The binder, an antibody Fv, covers a mostly helical surface of a DUF4286 family protein from Emticicia. Exposed methionines lie along this surface, followed by polar and charged side chains, with strands alongside.

The target sequence is: MLIFNITFNVESRISEQWIKWMKTNFIPVALETKLPKDIKVMRLLNEKENEDKTYAFQFHFKNMEDFMQFEMQHRERISDRYQMLFRGKLVEFTTLLQEV

The starting heavy and light chains are: VH: QVQLVQSGAEVKKPGSSVKVSCKASGYTSSYAIFSWVRQAPGQGLEYLGIILQGADFTNYNEKFKGRVTITADKSTSTAYMELSSLRSEDTAVYYCARNTKGGNGGSTLFGVWGQGTMVTVSS VL: DVVMTQSPLSLPVTLGQPASISCRSSQSLLISGGVTWLYWFQQRPGQSPRRLIYEVSKRSSGVPDRFSGSGSGTDFTLKISRVEAEDVGVYYCMQLLSITLTFGQGTKLEIK

Here is the predicted structure of the unmutated complex.
Amino acid sequence: MLIFNITFNVESRISEQWIKWMKTNFIPVALETKLPKDIKVMRLLNEKENEDKTYAFQFHFKNMEDFMQFEMQHRERISDRYQMLFRGKLVEFTTLLQEV
Amino acid sequence: QVQLVQSGAEVKKPGSSVKVSCKASGYTSSYAIFSWVRQAPGQGLEYLGIILQGADFTNYNEKFKGRVTITADKSTSTAYMELSSLRSEDTAVYYCARNTKGGNGGSTLFGVWGQGTMVTVSS
Amino acid sequence: DVVMTQSPLSLPVTLGQPASISCRSSQSLLISGGVTWLYWFQQRPGQSPRRLIYEVSKRSSGVPDRFSGSGSGTDFTLKISRVEAEDVGVYYCMQLLSITLTFGQGTKLEIK
């Protein structure tokens, strides 16, 4: 089991619009590839910064081959969509985790 | 911003092996996808294989029948390609390529290429 | 394996005139969701390749808008609307239908 995690830090003014768009457009497109088994969306329960919200999108992959296909064949296309719409309003980090 | 610097040119005898390095700089990342491609003199590009650095995942072009081995050293951000049982037909420029990121998580596949490494196999 | 066939293999062009390069795949590059995995690369003399076009028609960052890609299924075209001296080099199409990549033979563009 692999978890590909994208952590987003999003300006609070657009965070509600952004999360709605991501759940309606990003998640279904990613799941339609049939490579991630599931995508869990988590919000950081943190009040240090009123301007920014932190969300984790955790992609669950069966194995490394499915992750590599997703990363090579789909990731740029899917990422381009939200990068274009929310340019300058978010930053993201990626990490790859393996179940031990 | 990401730059790839490859090891220098090599002259090899048939039957020997060569190991080409590809060092990435100018980035921080939990993982990287390195690809290896070669180009014989006057010829086109040919895929050798790919590695996911950080997870030790590889895929190889079947044409090379286990003669190619791709590895990576996460601590030095360096990928390696070793080609064994060299033949004169293996004379080529060997390129590495890597995905780049735009900010923290954007991915541009084949976004940056190394300068190439000439490997000459003398007959 | 997916075989990629380019034509012409040699393309002499008058400066300022259009150029067109064809690429044909042995099988459809269209995958589920309407995505087509066709790339174009440019290699100037003495340089490493660079990516020009991804997903048939999307220009990579820093690629001039005189470069355009089109096509579907098995037939694809790279066009240069007005060839400039810096466009001399070899152009390759590539498929990414599977992790095992294949390139076309290359088209050498030269100025007459």

All structures and binding effects here are computed predictions, not laboratory measurements. Numbering runs sequentially along each chain. Binder residues are labelled heavy or light, and unlabelled residues belong to the target. Each design is built from and compared with the baseline, the best design so far.

The first design combines heavy Y31L and F57V with light Y54N and S98G. Heavy Y31 rests against F4, F67 and E71 and hydrogen-bonds to E71 and R75, while heavy F57 covers M64, E65 and M68. Light Y54 contacts E76 and hydrogen-bonds to D80, and light S98 grazes Q73. Predicted binding is weaker. In a shifted pose, heavy L31 keeps only E71, heavy V57 loses E65 and light N54 disengages, although the light G98 backbone bonds to Q73. Shrinking three aromatic side chains probably sacrifices too much packing.

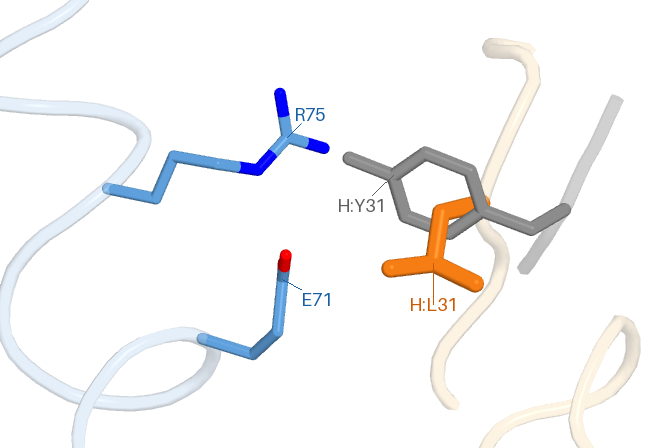
Heavy Y31L is shown with E71 and R75, the old side chain in gray, the new in orange and target residues in blue. Throughout, dashed lines are the polar contacts of just the one model drawn; the text goes by what most predictions agree on, which may be fewer bonds.

The next design makes heavy A55F and F57D and light L97T and S98Y. Heavy A55 lies on M64 beside heavy F57, and the light L97 backbone bonds to Q73, next to light S98. Computed binding goes down sharply. No reliable pose emerges, so contacts cannot explain the loss, though aspartate is plausibly a poor partner for methionines.

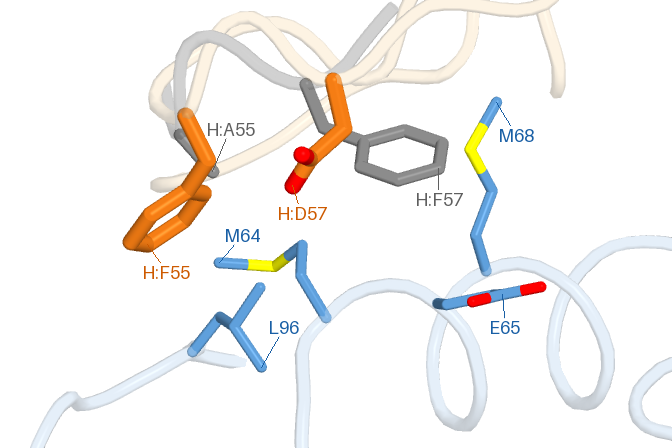
Heavy F57D and A55F are shown with target M64, E65, M68 and L96.

Heavy A55G and F57Y alter the same two positions over M64, E65 and M68. The modelled interaction gets stronger, and this design becomes the baseline. Heavy Y57 keeps the old ring's contacts, heavy G55 only brushes M64, and the heavy G106 backbone gains a hydrogen bond to E92. Glycine may let the loop settle while tyrosine preserves the packing, but their effects cannot be separated.

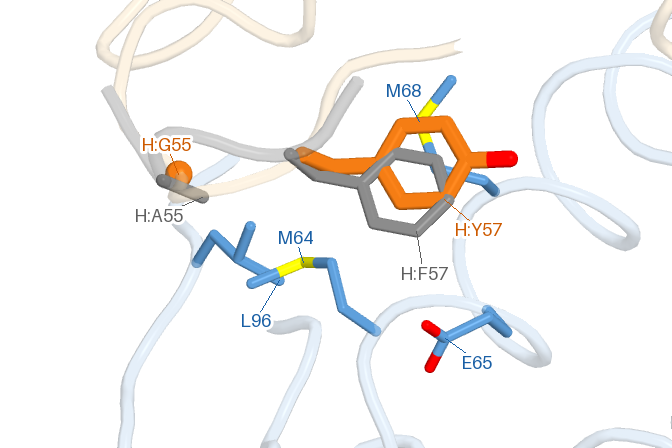
Heavy F57Y and A55G appear with target M64, E65, M68 and L96.

Light S32A changes a residue with no lasting contact, and light W37F changes a ring lying on Q73 and H74. Predicted binding is about the same, so the baseline stays. Light F37 keeps only Q73, and the heavy G106 bond disappears, suggesting that neither lost contact is essential.

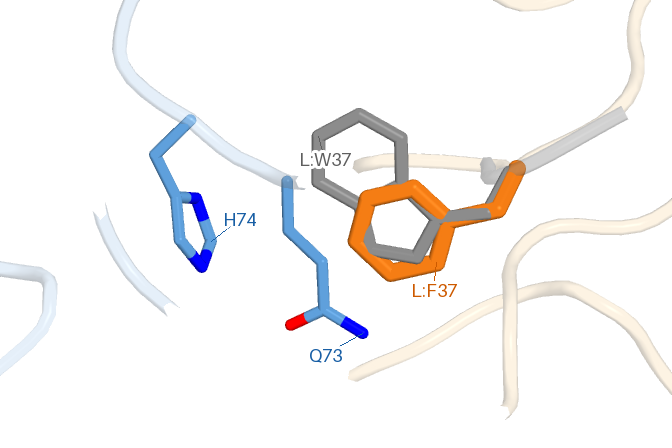
Light W37F is drawn with Q73 and H74.

Heavy S30T and Y57F come with light K58N and T100P. Heavy S30 bonds to the T94 backbone and touches T95, and heavy Y57 covers M64, E65 and M68. Light K58 skims R77 and D80, while light T100 has no stable contact. By the model, this design is far less likely to bind, and its pose is uncertain. Phenylalanine already served at heavy 57, so suspicion falls elsewhere, perhaps on proline distorting CDR-L3.

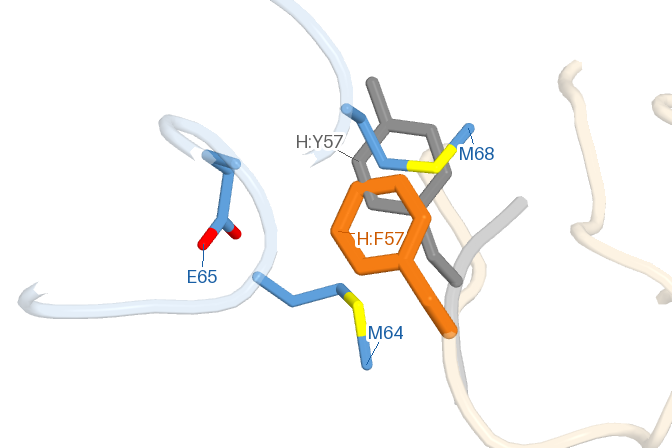
Heavy Y57F is shown with M64, E65 and M68.

Another design joins heavy N104F to light S32A, G33L and W37N. Heavy N104 grazes V91 and E92, light S32 and G33 have no steady partners, and light W37 lies on Q73 and H74. Computed binding goes up, and all four mutations enter the baseline. Heavy F104 meets L90, light L33 reaches E32 and T33, and light N37 bonds to the Q73 backbone. Light I31 also meets Q73, although light L96 loses its bond there. The added packing at the edges may explain the gain.

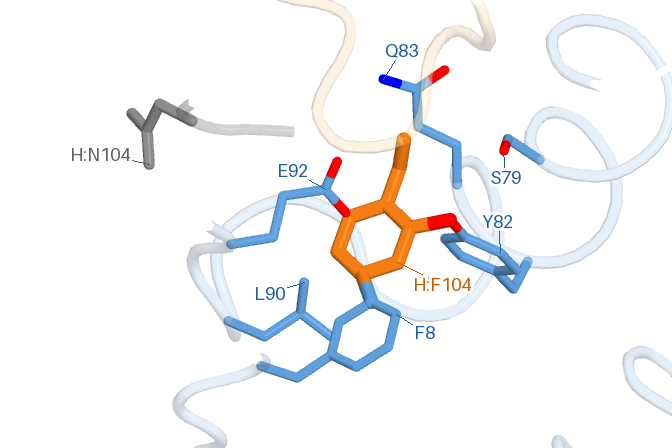
Heavy N104F appears with target residues including Y82, Q83, L90 and E92.

Heavy G55N and F104G are then combined with light L33F and Y54F. Heavy G55 brushes M64, heavy F104 rests on L90, light L33 contacts E32 and T33, and light Y54 lies against E76 and bonds to D80. The modelled interaction gets much weaker. Heavy N55 and light F33 contact the same partners, but heavy G104 leaves L90 and light F54 loses its hold. Removing the hydroxyl that bonds to D80 is one likely cause.

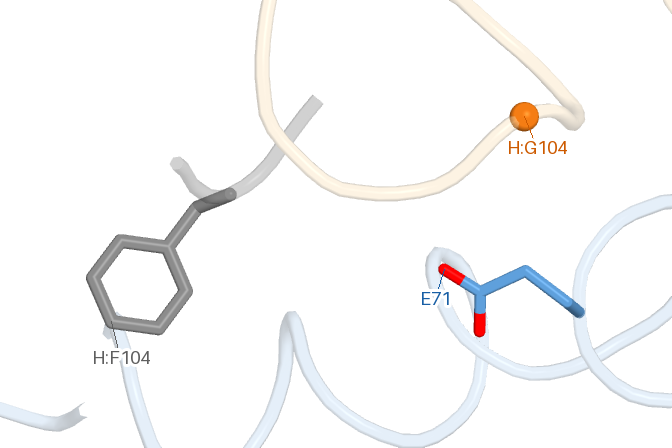
Heavy F104G is drawn with E71.

Heavy G102S, at a position without steady contact, accompanies light N37F, which replaces the amide bonded to the Q73 backbone. Computed binding hardly moves, and the baseline stands. Light F37 still touches Q73, while backbone bonds form from heavy L109 to E76 and from light L96 to Q73, possibly offsetting the lost bond.

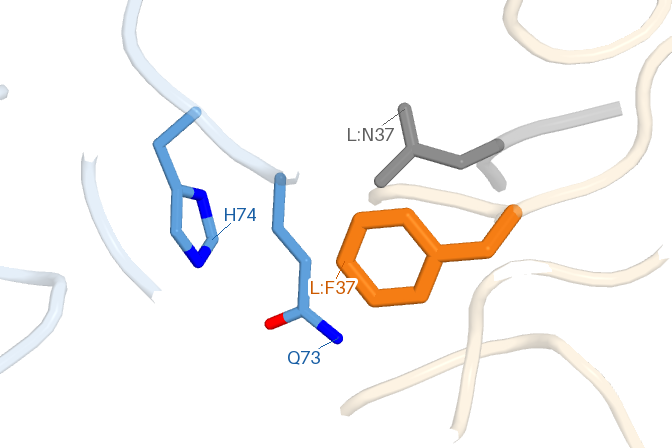
Light N37F is shown with Q73 and H74.

The following design carries heavy S29D, Y31Q and G105E with light I31V. Heavy S29 has no regular partner, heavy Y31 engages F4, F67, E71 and R75, heavy G105 skims Q83, and light I31 touches Q73. Predicted binding is essentially unchanged, and nothing is carried forward. The pose shifts: heavy Q31 keeps E71 and bonds to T94, heavy F104 gains D80 and M84, and heavy G106 bonds to R77 through both backbones. These contacts may compensate for the missing tyrosine.

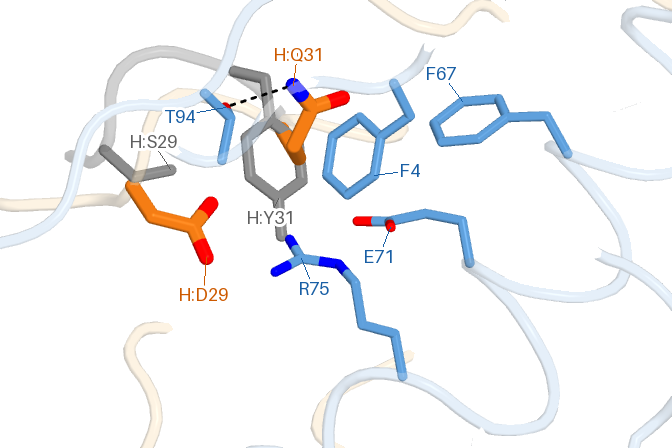
Heavy Y31Q and S29D appear with F4, F67, E71, R75 and T94.

Heavy L109F enlarges a side chain resting on M72, while light N37F again replaces the amide at Q73. The pair is predicted to weaken binding greatly. Both rings reach those same partners, but the pose moves and heavy Y31 loses F4 and F67. Since light N37F was tolerated earlier, crowding at heavy 109 is the likelier cause.

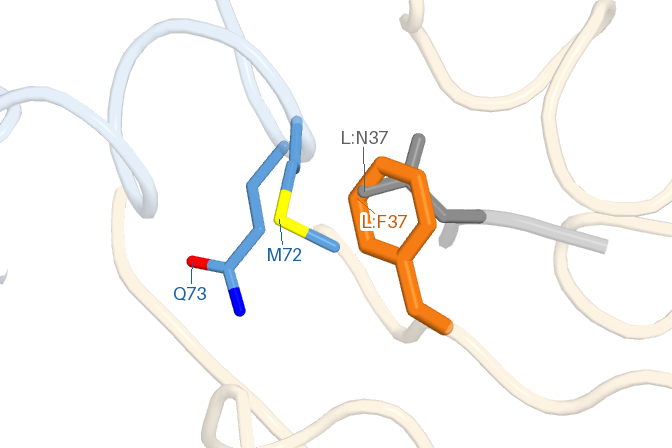
Light N37F is drawn with M72 and Q73.

Heavy S29G and G105R change one residue lacking steady contact and another that skims Q83. The modelled interaction stays about level, leaving the baseline in place. Heavy G29 grazes F93, heavy R105 still only skims Q83, and heavy T108 gains E76. Both mutated positions seem peripheral.

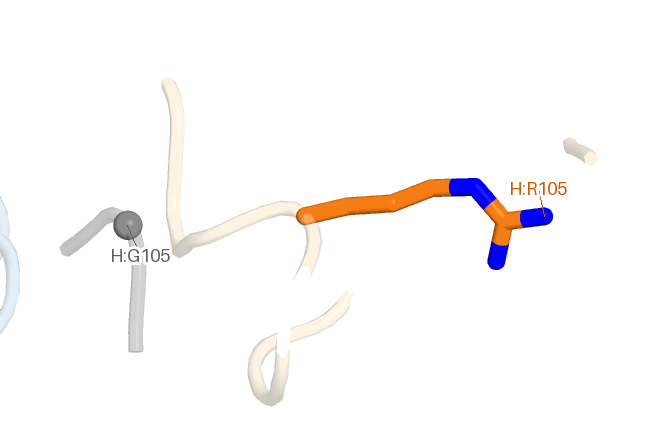
Heavy G105R is shown with no target residue near enough to draw.

Heavy S30N, G103I, F104S and T108R come together. The old residues respectively touch T95, graze E92, rest on L90 and brush E76. By the model, the design is about as likely to bind, and the baseline is retained. Heavy N30 and S104 bond to the backbones of target L96 and G88 respectively, and heavy R108 lies against E76. New polar contacts may make up for the lost L90 packing.

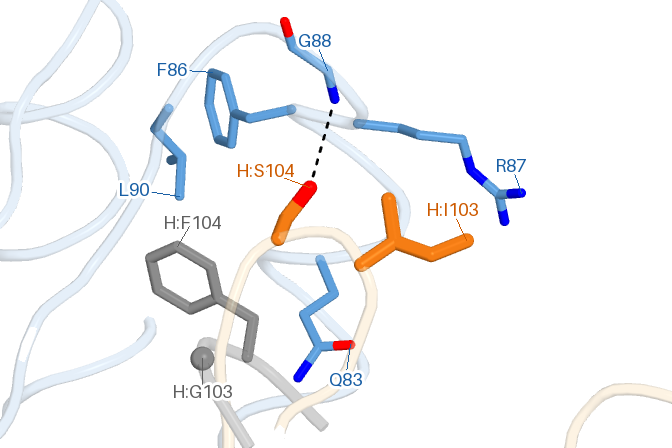
Heavy F104S and G103I appear with Q83, F86, R87, G88 and L90.

Heavy F104Y and L109Y replace the side chains on L90 and M72. Computed binding goes down. Heavy Y104 trades L90 for a bond from its backbone to Q83, heavy Y109 stays on M72, and light I99 loses M68. A ring at heavy 109 may again disturb its neighbours.

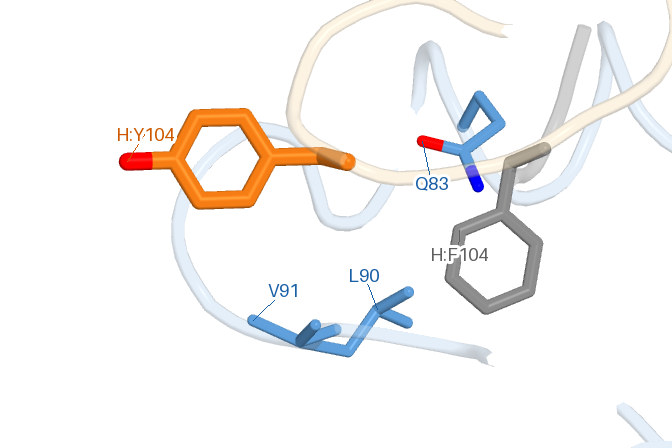
Heavy F104Y is shown with Q83, L90 and V91.

Heavy G103L is combined with light Y54H, L96F and L97T. Heavy G103 grazes E92, light Y54 engages E76 and D80, light L96 rests on M72, and the light L97 backbone bonds to Q73. Predicted binding is weaker. Heavy L103 reaches Q83 and the mutated light residues keep their partners, but light F96 also presses on Q73 and light N37 loses its bond there. Crowding is possible, though the contacts give no clear explanation.

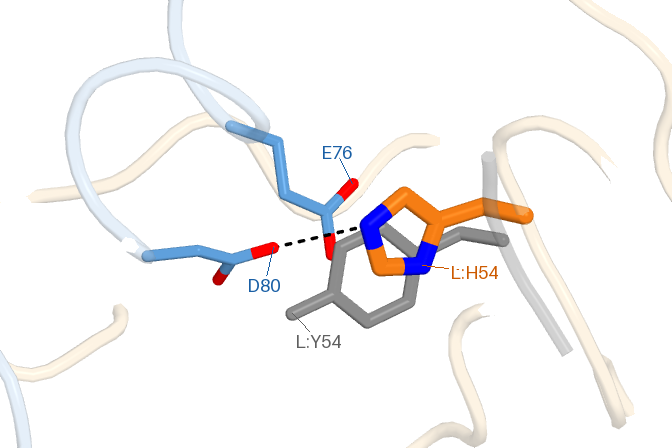
Light Y54H is drawn with E76 and D80.

Heavy G103A and F104Y, near E92 and on L90, accompany light V35T and I99V. Light V35 contacts R77, and light I99 spans M68 and M72. Computed binding holds roughly steady, so the baseline remains. Heavy Y104 only brushes Q83, light V99 keeps both methionines, and R77 gains a hydrogen bond from light T35 and a salt bridge with light E55. Gains and losses appear to balance.

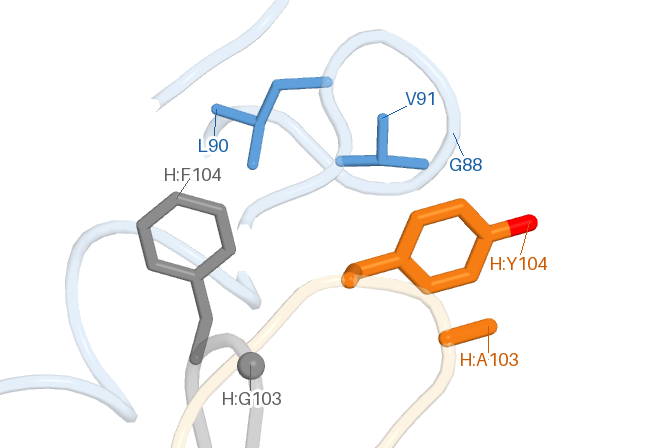
Heavy F104Y and G103A appear with G88, L90 and V91.

The best design overall carries heavy A55G, F57Y and N104F with light S32A, G33L and W37N. Its predicted binding is far stronger than that of the starting design, and its interface is modelled with confidence.

Its sequences are: VH: QVQLVQSGAEVKKPGSSVKVSCKASGYTSSYAIFSWVRQAPGQGLEYLGIILQGGDYTNYNEKFKGRVTITADKSTSTAYMELSSLRSEDTAVYYCARNTKGGFGGSTLFGVWGQGTMVTVSS VL: DVVMTQSPLSLPVTLGQPASISCRSSQSLLIALGVTNLYWFQQRPGQSPRRLIYEVSKRSSGVPDRFSGSGSGTDFTLKISRVEAEDVGVYYCMQLLSITLTFGQGTKLEIK

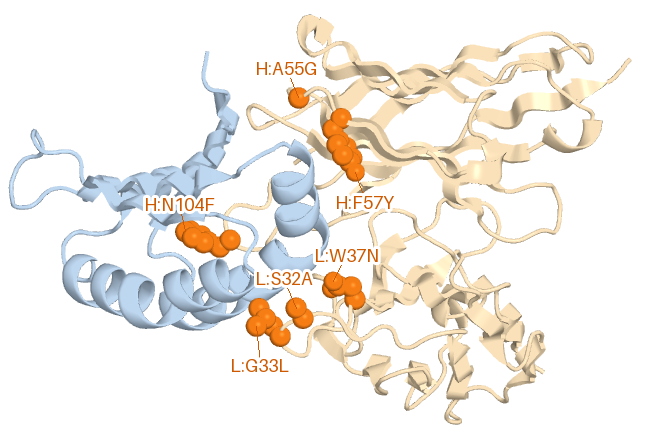
The whole complex shows the target in pale blue, the binder in pale orange and side chains changed from the start as orange spheres.

The predictions favor a close hydrophobic fit over M64, M68 and M72, with an aromatic ring at heavy 57 and aliphatic side chains at heavy 33, 50, 52 and 109 and light 96 and 99. Tyrosine at heavy 31 combines packing with bonds to E71 and R75, although glutamine is tolerated in a shifted pose. The polar stretch suits a light 97 backbone bond to Q73, tyrosine at light 54, and salt bridges from light R51 to E76 and light K58 to D80. Glycine at heavy 55, phenylalanine at heavy 104 and leucine at light 33 belong to favored combinations, though none is isolated, and heavy 104 and light 37 accept alternatives.

The predictions argue most consistently against rings at heavy 109, loss of the ring at heavy 57, and replacement of light Y54 or L97, although each of these was tested only alongside other mutations.